User: The target is an HTH tetR-type domain-containing protein: MPKQVDPEARRRHVVDALFRVVVRDGLQRTSLRAVADEAGLNIGSLRHYFSGQQELMRFAMRSMLERVAVRLVDRVDEIGELVDYSRREQLALCTELLAELLPLDAHRRAEVTVFLDFNTAARTDPSLADLSRQTAEGVRDLVRRVLGRLDDAGTLRPGLDRAVETEKLASLVDGLGLNGVLHPEVLDPDLCHAVLRAHIEGLAR

The starting nanobody, numbered sequentially along its chain: QVQLVETGGGLVQPGGSLRLSCTASGFTVSEYIMTWYRQAPGKQRELVAVIYSITGRTNYTDSVRGRFTISRDNTKNMVYLQMNSLKPEDTAVYYCNVLFSSSWGQGTQVTVSS

This is the structural model for those sequences.
Amino acid sequence: MPKQVDPEARRRHVVDALFRVVVRDGLQRTSLRAVADEAGLNIGSLRHYFSGQQELMRFAMRSMLERVAVRLVDRVDEIGELVDYSRREQLALCTELLAELLPLDAHRRAEVTVFLDFNTAARTDPSLADLSRQTAEGVRDLVRRVLGRLDDAGTLRPGLDRAVETEKLASLVDGLGLNGVLHPEVLDPDLCHAVLRAHIEGLAR
Amino acid sequence: QVQLVETGGGLVQPGGSLRLSCTASGFTVSEYIMTWYRQAPGKQRELVAVIYSITGRTNYTDSVRGRFTISRDNTKNMVYLQMNSLKPEDTAVYYCNVLFSSSWGQGTQVTVSS
Repeated sequence: MPKQVDPEARRRHVVDALFRVVVRDGLQRTSLRAVADEAGLNIGSLRHYFSGQQELMRFAMRSMLERVAVRLVDRVDEIGELVDYSRREQLALCTELLAELLPLDAHRRAEVTVFLDFNTAARTDPSLADLSRQTAEGVRDLVRRVLGRLDDAGTLRPGLDRAVETEKLASLVDGLGLNGVLHPEVLDPDLCHAVLRAHIEGLAR
Repeated sequence: QVQLVETGGGLVQPGGSLRLSCTASGFTVSEYIMTWYRQAPGKQRELVAVIYSITGRTNYTDSVRGRFTISRDNTKNMVYLQMNSLKPEDTAVYYCNVLFSSSWGQGTQVTVSS
């Protein structure tokens, strides 16, 4: 069994190599050959995943979304009902949930880099717009769920405008992602996390 | 235009089974992370099952694990939820959606009652 080809392990290997090349060269400059060289595979082996630049870019984004989604789904399942926790624990759990979207380690930095590069390309390429819109809707959906769960638990400060607070927190996550990738010497992982935590703690009554 | 239509709900006795179907048009289900959610009266909508686009792997909320199965048929562009060993607490409106979409269809009612 250990010697058999595992299609999922092969796919993870390709995705990992792709993300390393994206971090190094940027998504727009990532080529099939660069990914093949990084993965230690011949270029023909990659055509099962992508065969051109548009397909490569879409594959990178879909792979990023899947990796993030797995972690988010697992955390939500582990948390269960927020009412079962103290106020401090509720705020910490919500912070750690949203922290999955921040560039706080090498893996998450690669994911945020893919996100930024893809959405930059999607601004001028209609063939990428569907996935770009999915990510914007996804961040807001996650934020709305966090705010809704805190409100149901009685933790959310009264009188907040949910539409405005959704955009504030979604914008904060995007801004932390942008600056954490582009200016890590100014916004390092610890400060990035602290800013998110402070904002979420400020939502409490 | 993008549409998701849920069907297959109904009234069933505890211990029974139902199969929900989600017909997609305007997009290809295998390119997206597809989900089933449910909303019981007075409760927030909760994720029930997910099928991931790249790997085809599935995951479930703990309360349905081992009883519910999400699947997709890429040739028909459909997503399914097979629900076995149904319990009264499974009573809810069930929705199919793309993960991270805020656009919801009408859903399909599942009622588990003795």

Advisor: Every structure and effect described here comes from computational prediction, not measurement.

User: Is the nanobody's F100W variant a stronger binder than the starting design?

Advisor: Yes, it is predicted to be stronger, and it becomes the baseline. In CDR3, Phe100 rests against the target's Ala69, Leu72 and Gly138. Tryptophan keeps those partners and also reaches Asp141, so its larger ring probably covers this helical surface better.

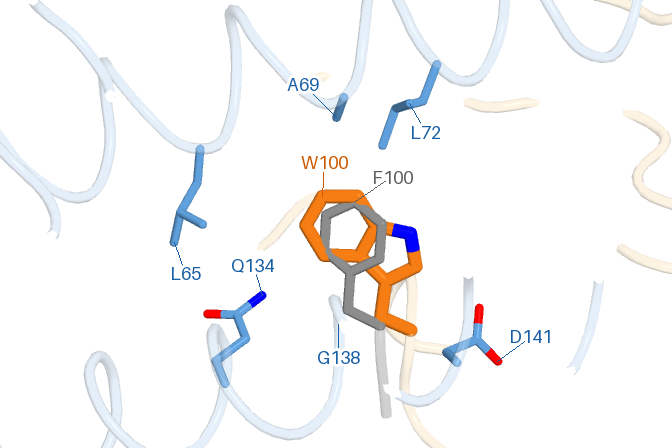
F100W, with the old side chain gray, the new one orange, and target residues including Ala69, Leu72, Gly138 and Asp141 blue. Each close-up shows one of several predicted models, with close polar atoms joined by dashes; some don't hold up in repeat predictions, and the text doesn't count them.

User: How would you describe the impact of T55S/L99F on binding?

Advisor: Positive, by prediction, so both mutations carry forward. In CDR2, Ser55 keeps threonine's hydrogen bonds to target Glu66. In CDR3, Leu99 only grazes the target's Ala69 and Gln134, whereas Phe99 packs against the first and hydrogen-bonds through its backbone to the second. This round cannot separate their contributions.

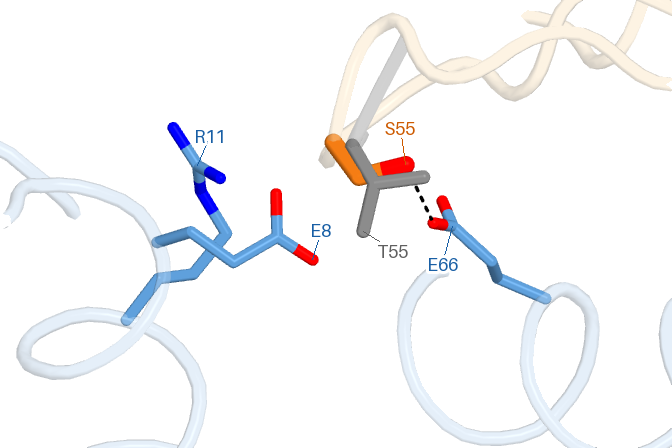
T55S beside target Glu8, Arg11 and Glu66.

User: How does S55A/F99L change affinity for the target?

Advisor: It sharply lowers predicted affinity, and the baseline stays. Alanine lacks the hydroxyl that Ser55 offers target Glu66, and leucine removes the ring lying against target Ala69. Either loss could matter, but the variant has no reliable modelled placement to inspect.

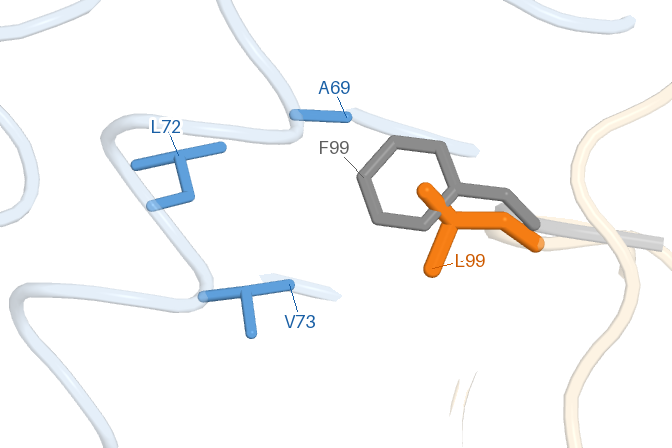
F99L beside target Ala69, Leu72 and Val73.

User: Is the W100G variant a stronger binder than the baseline?

Advisor: No, it is predicted to be far weaker. Trp100 nestles among target residues including Leu65, Leu72, Gly138 and Val139, while glycine merely skims the surface around Gly138. Removing the side chain probably leaves this largely hydrophobic patch unfilled.

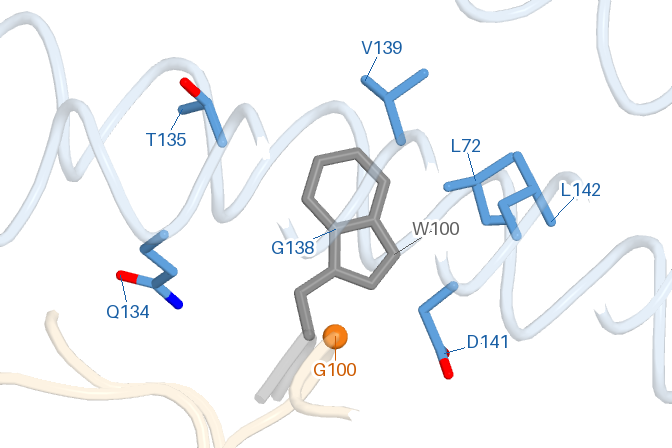
W100G with target Leu72, Thr135, Gly138 and Val139.

User: What is the impact of R57F/V98F on binding?

Advisor: Strongly negative, the prediction says. The binder's Arg57 forms a salt bridge with target Glu8, which phenylalanine can only lean against. Phe98 gains packing with target Gln134, but neighbouring Phe99 loses its backbone bond there and Trp100 loses some packing. Both the missing charge and a disturbed CDR3 are plausible causes.

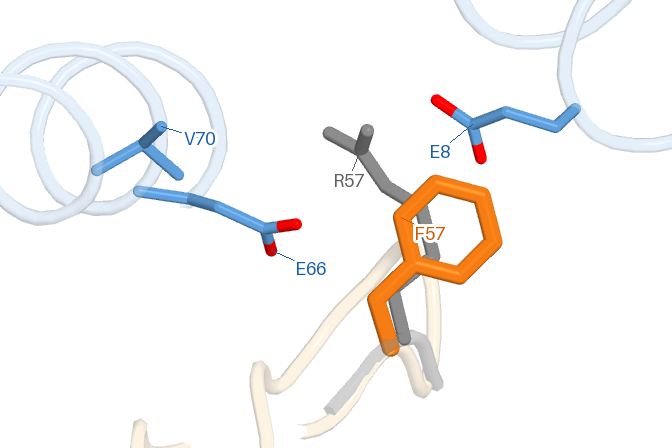
R57F near target Glu8, Glu66 and Val70.

User: How does V50M/W100H change affinity?

Advisor: It is expected to lower it greatly, and no dependable complex emerges. The binder's Val50 originally just brushes target Val73. Histidine is smaller and more polar than tryptophan, so it may suit the hydrophobic patch poorly, though the longer methionine could also contribute.

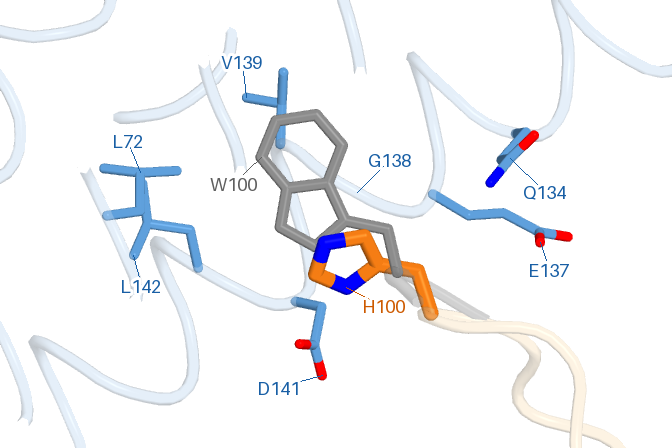
W100H with target Leu72, Gly138, Val139 and Asp141.

User: Does the F99L/W100F variant bind more strongly than the baseline?

Advisor: No, its modelled binding is weaker. Leu99 gives up close packing with target Ala69 and the backbone bond to target Gln134. Phe100 touches the target's Ala69, Leu72 and Gly138 but misses Leu65, Leu101, Thr135 and Val139. The smaller side chains seem to fill the site less completely.

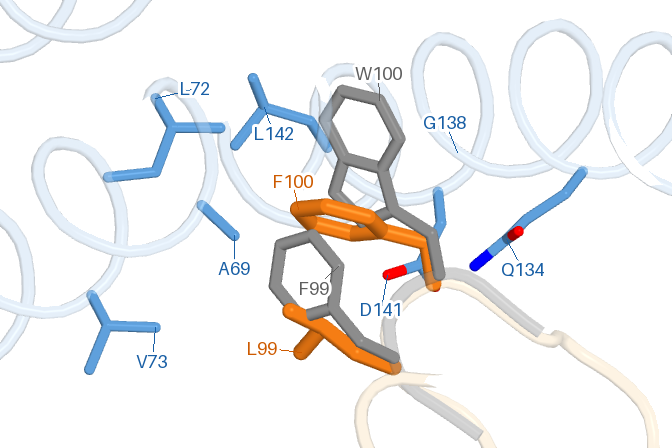
F99L/W100F with target Ala69, Leu72, Gln134 and Gly138.

User: How would you describe the impact of N59H/F99L?

Advisor: Positive for predicted binding, and this becomes the baseline. The binder's Asn59 hydrogen-bonds to target Asp74; His59 instead bonds to target Asp77 and packs against Val73. An unfavorable approach between binder Asp62 and target Asp77 also disappears. Leu99 again makes only glancing contact, which suggests histidine supplies the gain, although it is not tested alone.

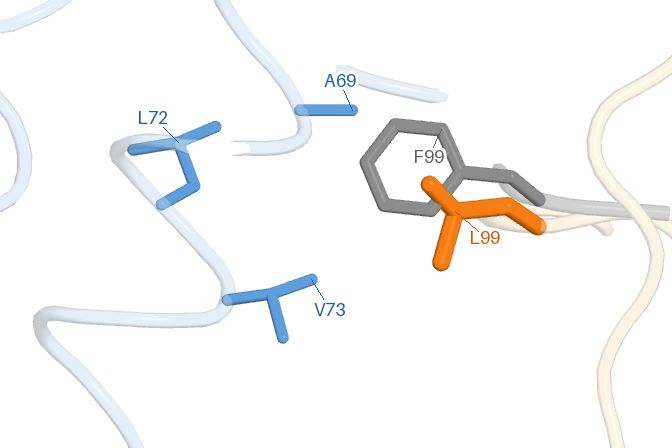
F99L near target Ala69, Leu72 and Val73.

User: What does S30Y do to affinity?

Advisor: It leaves computed affinity about unchanged, so Ser30 stays. This CDR1 position bonds to target Arg62 through its backbone, which serine and tyrosine both supply.

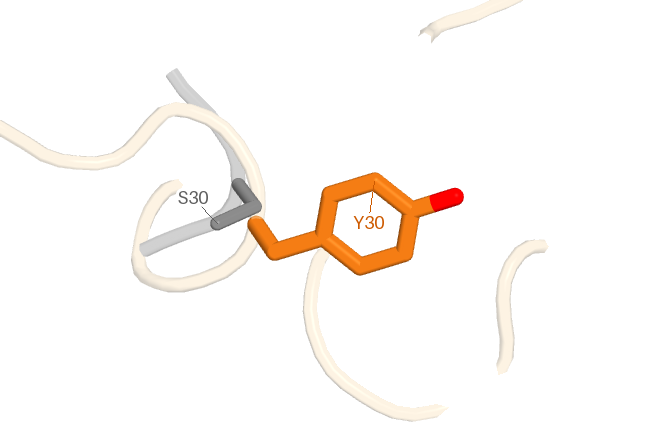
S30Y, with no target residue close enough to draw.

User: Is the Y32R/Y52T variant a stronger binder?

Advisor: No, it is predicted to be much weaker, with no trustworthy bound arrangement. In the baseline, Tyr32 hydrogen-bonds to target Asp130, and Tyr52 lies across the target's Glu66, Ala69 and Val70. Threonine probably cannot cover that stretch of helix, but the arginine may share the blame.

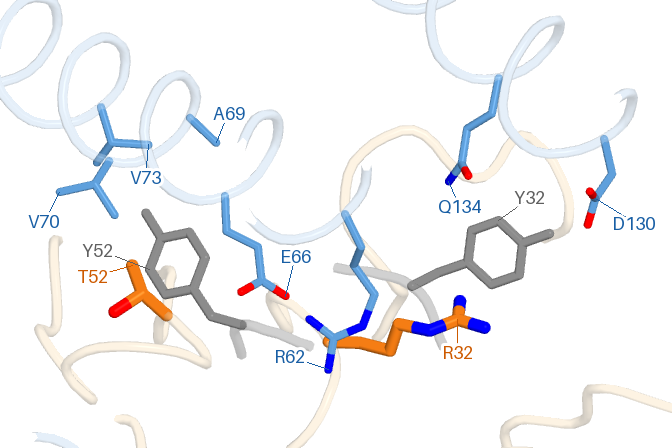
Y32R/Y52T with target Glu66, Ala69, Val70 and Asp130.

User: What impact does V50A/L99F have on binding?

Advisor: A large negative one, as modelled. Ala50 loses valine's light touch on target Val73. Phe99 regains its contacts with the target's Ala69 and Gln134, while binder Trp100 shifts partners and binder Ser53 loses its bond to target Arg62. Since Phe99 appears in an earlier improvement, suspicion falls on Ala50 or the combination.

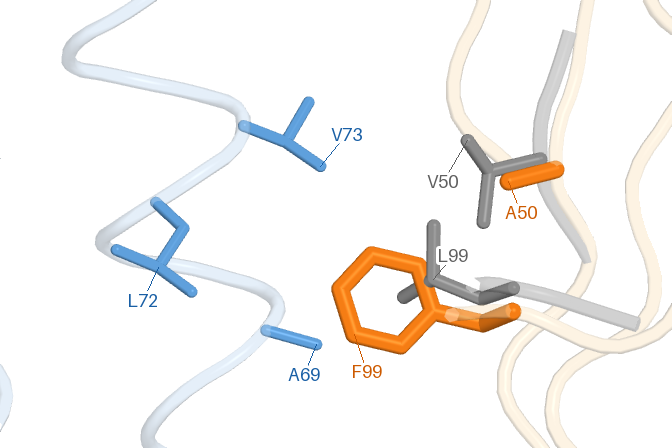
V50A/L99F with target Ala69, Leu72 and Val73.

User: How does S30Q/S55R change affinity?

Advisor: Predicted affinity falls steeply, and the binder cannot be placed with confidence. Its position 30 tolerates tyrosine, so Arg55 is the likelier problem. Despite a charge complementary to target Glu66, arginine may be too long to replace serine's close hydrogen bonding.

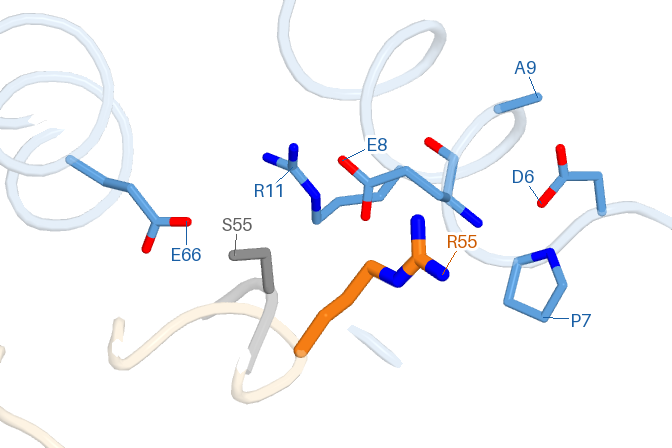
S55R laid onto the baseline's pose, near target Glu8, Arg11 and Glu66.

User: Is the E31P variant a stronger binder than the baseline?

Advisor: No, far weaker in the prediction. Proline trades Glu31's salt bridge with target Arg58 for packing against Arg62. The binder's Ser30 and Ser53 also lose their hydrogen bonds to the target, suggesting that the rigid ring disturbs the loops as well as removing a useful charge.

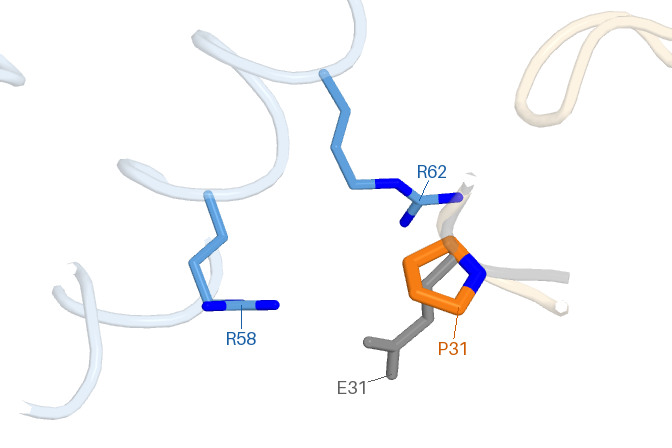
E31P beside target Arg58 and Arg62.

User: How would you describe the impact of S55D/H59N?

Advisor: Very negative for expected binding. Asp55 puts a negative charge beside target Glu66, where serine makes hydrogen bonds. Asn59 loses histidine's hold on the target's Val73 and Asp77. Binder Arg65 gains a salt bridge to that aspartate, apparently too little to compensate.

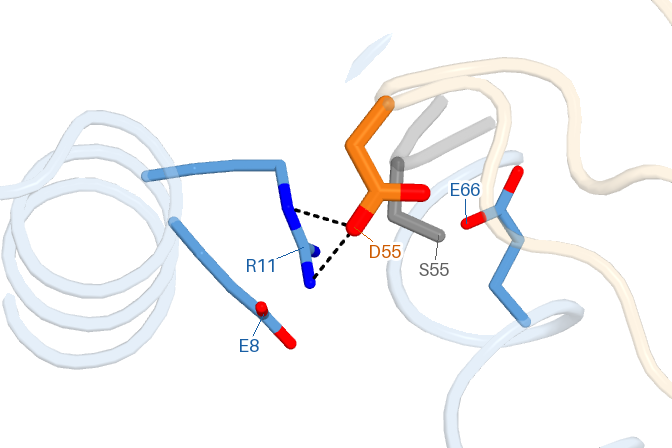
S55D beside target Glu8, Arg11 and Glu66.

User: How does Y32Q/I33T change affinity?

Advisor: Predicted affinity stays about level, and the baseline is kept. Gln32 replaces tyrosine's hydrogen bond to target Asp130 with one to Gln134, while Thr33 loses isoleucine's packing against target Glu66. New contacts elsewhere, including binder Val50 and Tyr52 against target Val73, may offset the losses.

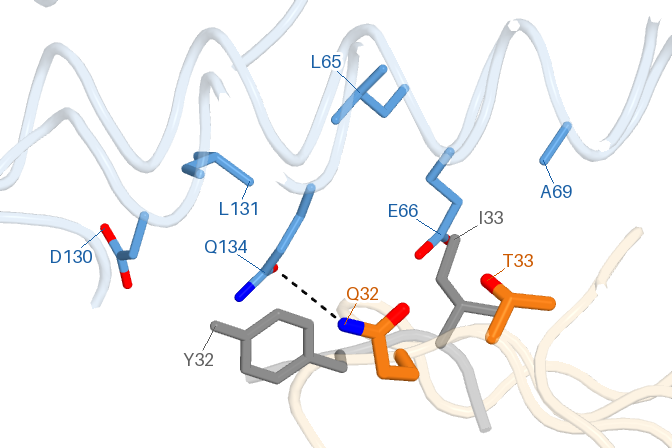
Y32Q/I33T with target Glu66, Asp130 and Gln134.

User: Does the I33L/H59Q variant bind more strongly?

Advisor: No, its computed binding is much weaker. Leu33 sits only loosely where isoleucine packs against target Glu66. Gln59 still touches target Val73, but bonds to Asp74 and the Val70 backbone instead of Asp77, which again lies near binder Asp62. That repulsion may hurt, though the contacts do not clearly explain so large a drop.

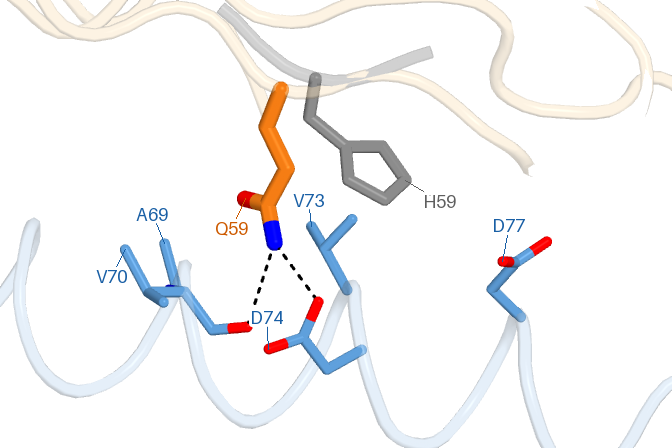
H59Q with target Val70, Val73, Asp74 and Asp77.

User: What is the impact of I54Y on binding?

Advisor: Strongly negative, according to the prediction. Ile54 fits against the target's Arg11, Phe59, Arg62 and Ser63. Tyrosine keeps all but Ser63, yet binder Ser30 and Ser53 lose their hydrogen bonds to the target. Despite new contacts elsewhere, the bulkier ring probably unsettles the surrounding loops.

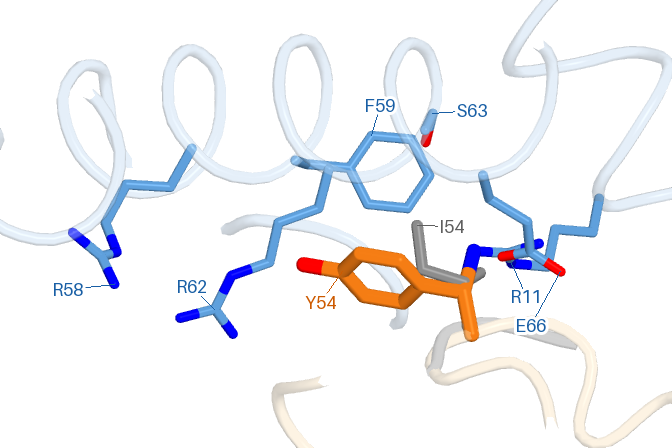
I54Y with target Arg11, Phe59, Arg62 and Ser63.

User: Which design comes out best overall?

Advisor: The one carrying T55S/N59H/F100W, with position 99 back at leucine. Its interface is confidently modelled, and it is predicted to bind far better than the start: QVQLVETGGGLVQPGGSLRLSCTASGFTVSEYIMTWYRQAPGKQRELVAVIYSISGRTHYTDSVRGRFTISRDNTKNMVYLQMNSLKPEDTAVYYCNVLWSSSWGQGTQVTVSS

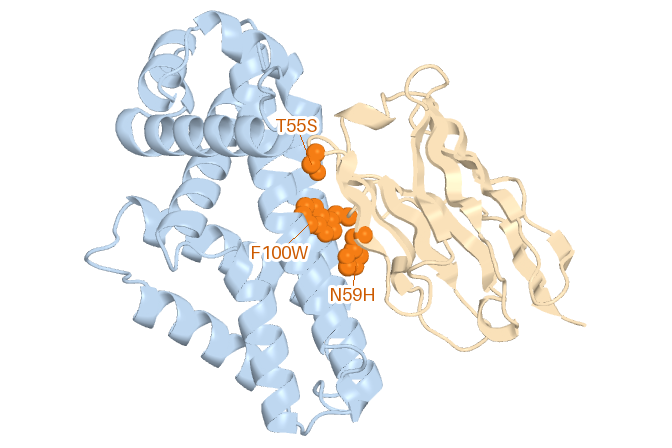
The final complex, with the target pale blue, the binder pale orange and side chains that differ from the start as orange spheres.

User: What does this target want from a binder?

Advisor: The predictions favor a large aromatic at binder position 100, with tryptophan the best tried, against the target's Leu72 and Gly138. In CDR2, they favor branched, hydrophobic Ile54 and a small hydroxyl side chain at 55 for target Glu66. In CDR1, acidic Glu31 pairs with target Arg58. Aromatic Tyr52 and His59 suit the target helix from Glu66 to Asp77, though the evidence for them, as for Ser55, comes from paired mutations.

Binder positions 30, 32, 33 and 99 accept some alternatives, depending on context. The predictions argue against shrinking Trp100, proline at 31 and tyrosine at 54, and, less directly, against replacing Val50 or Arg57 or putting alanine or a charge at 55.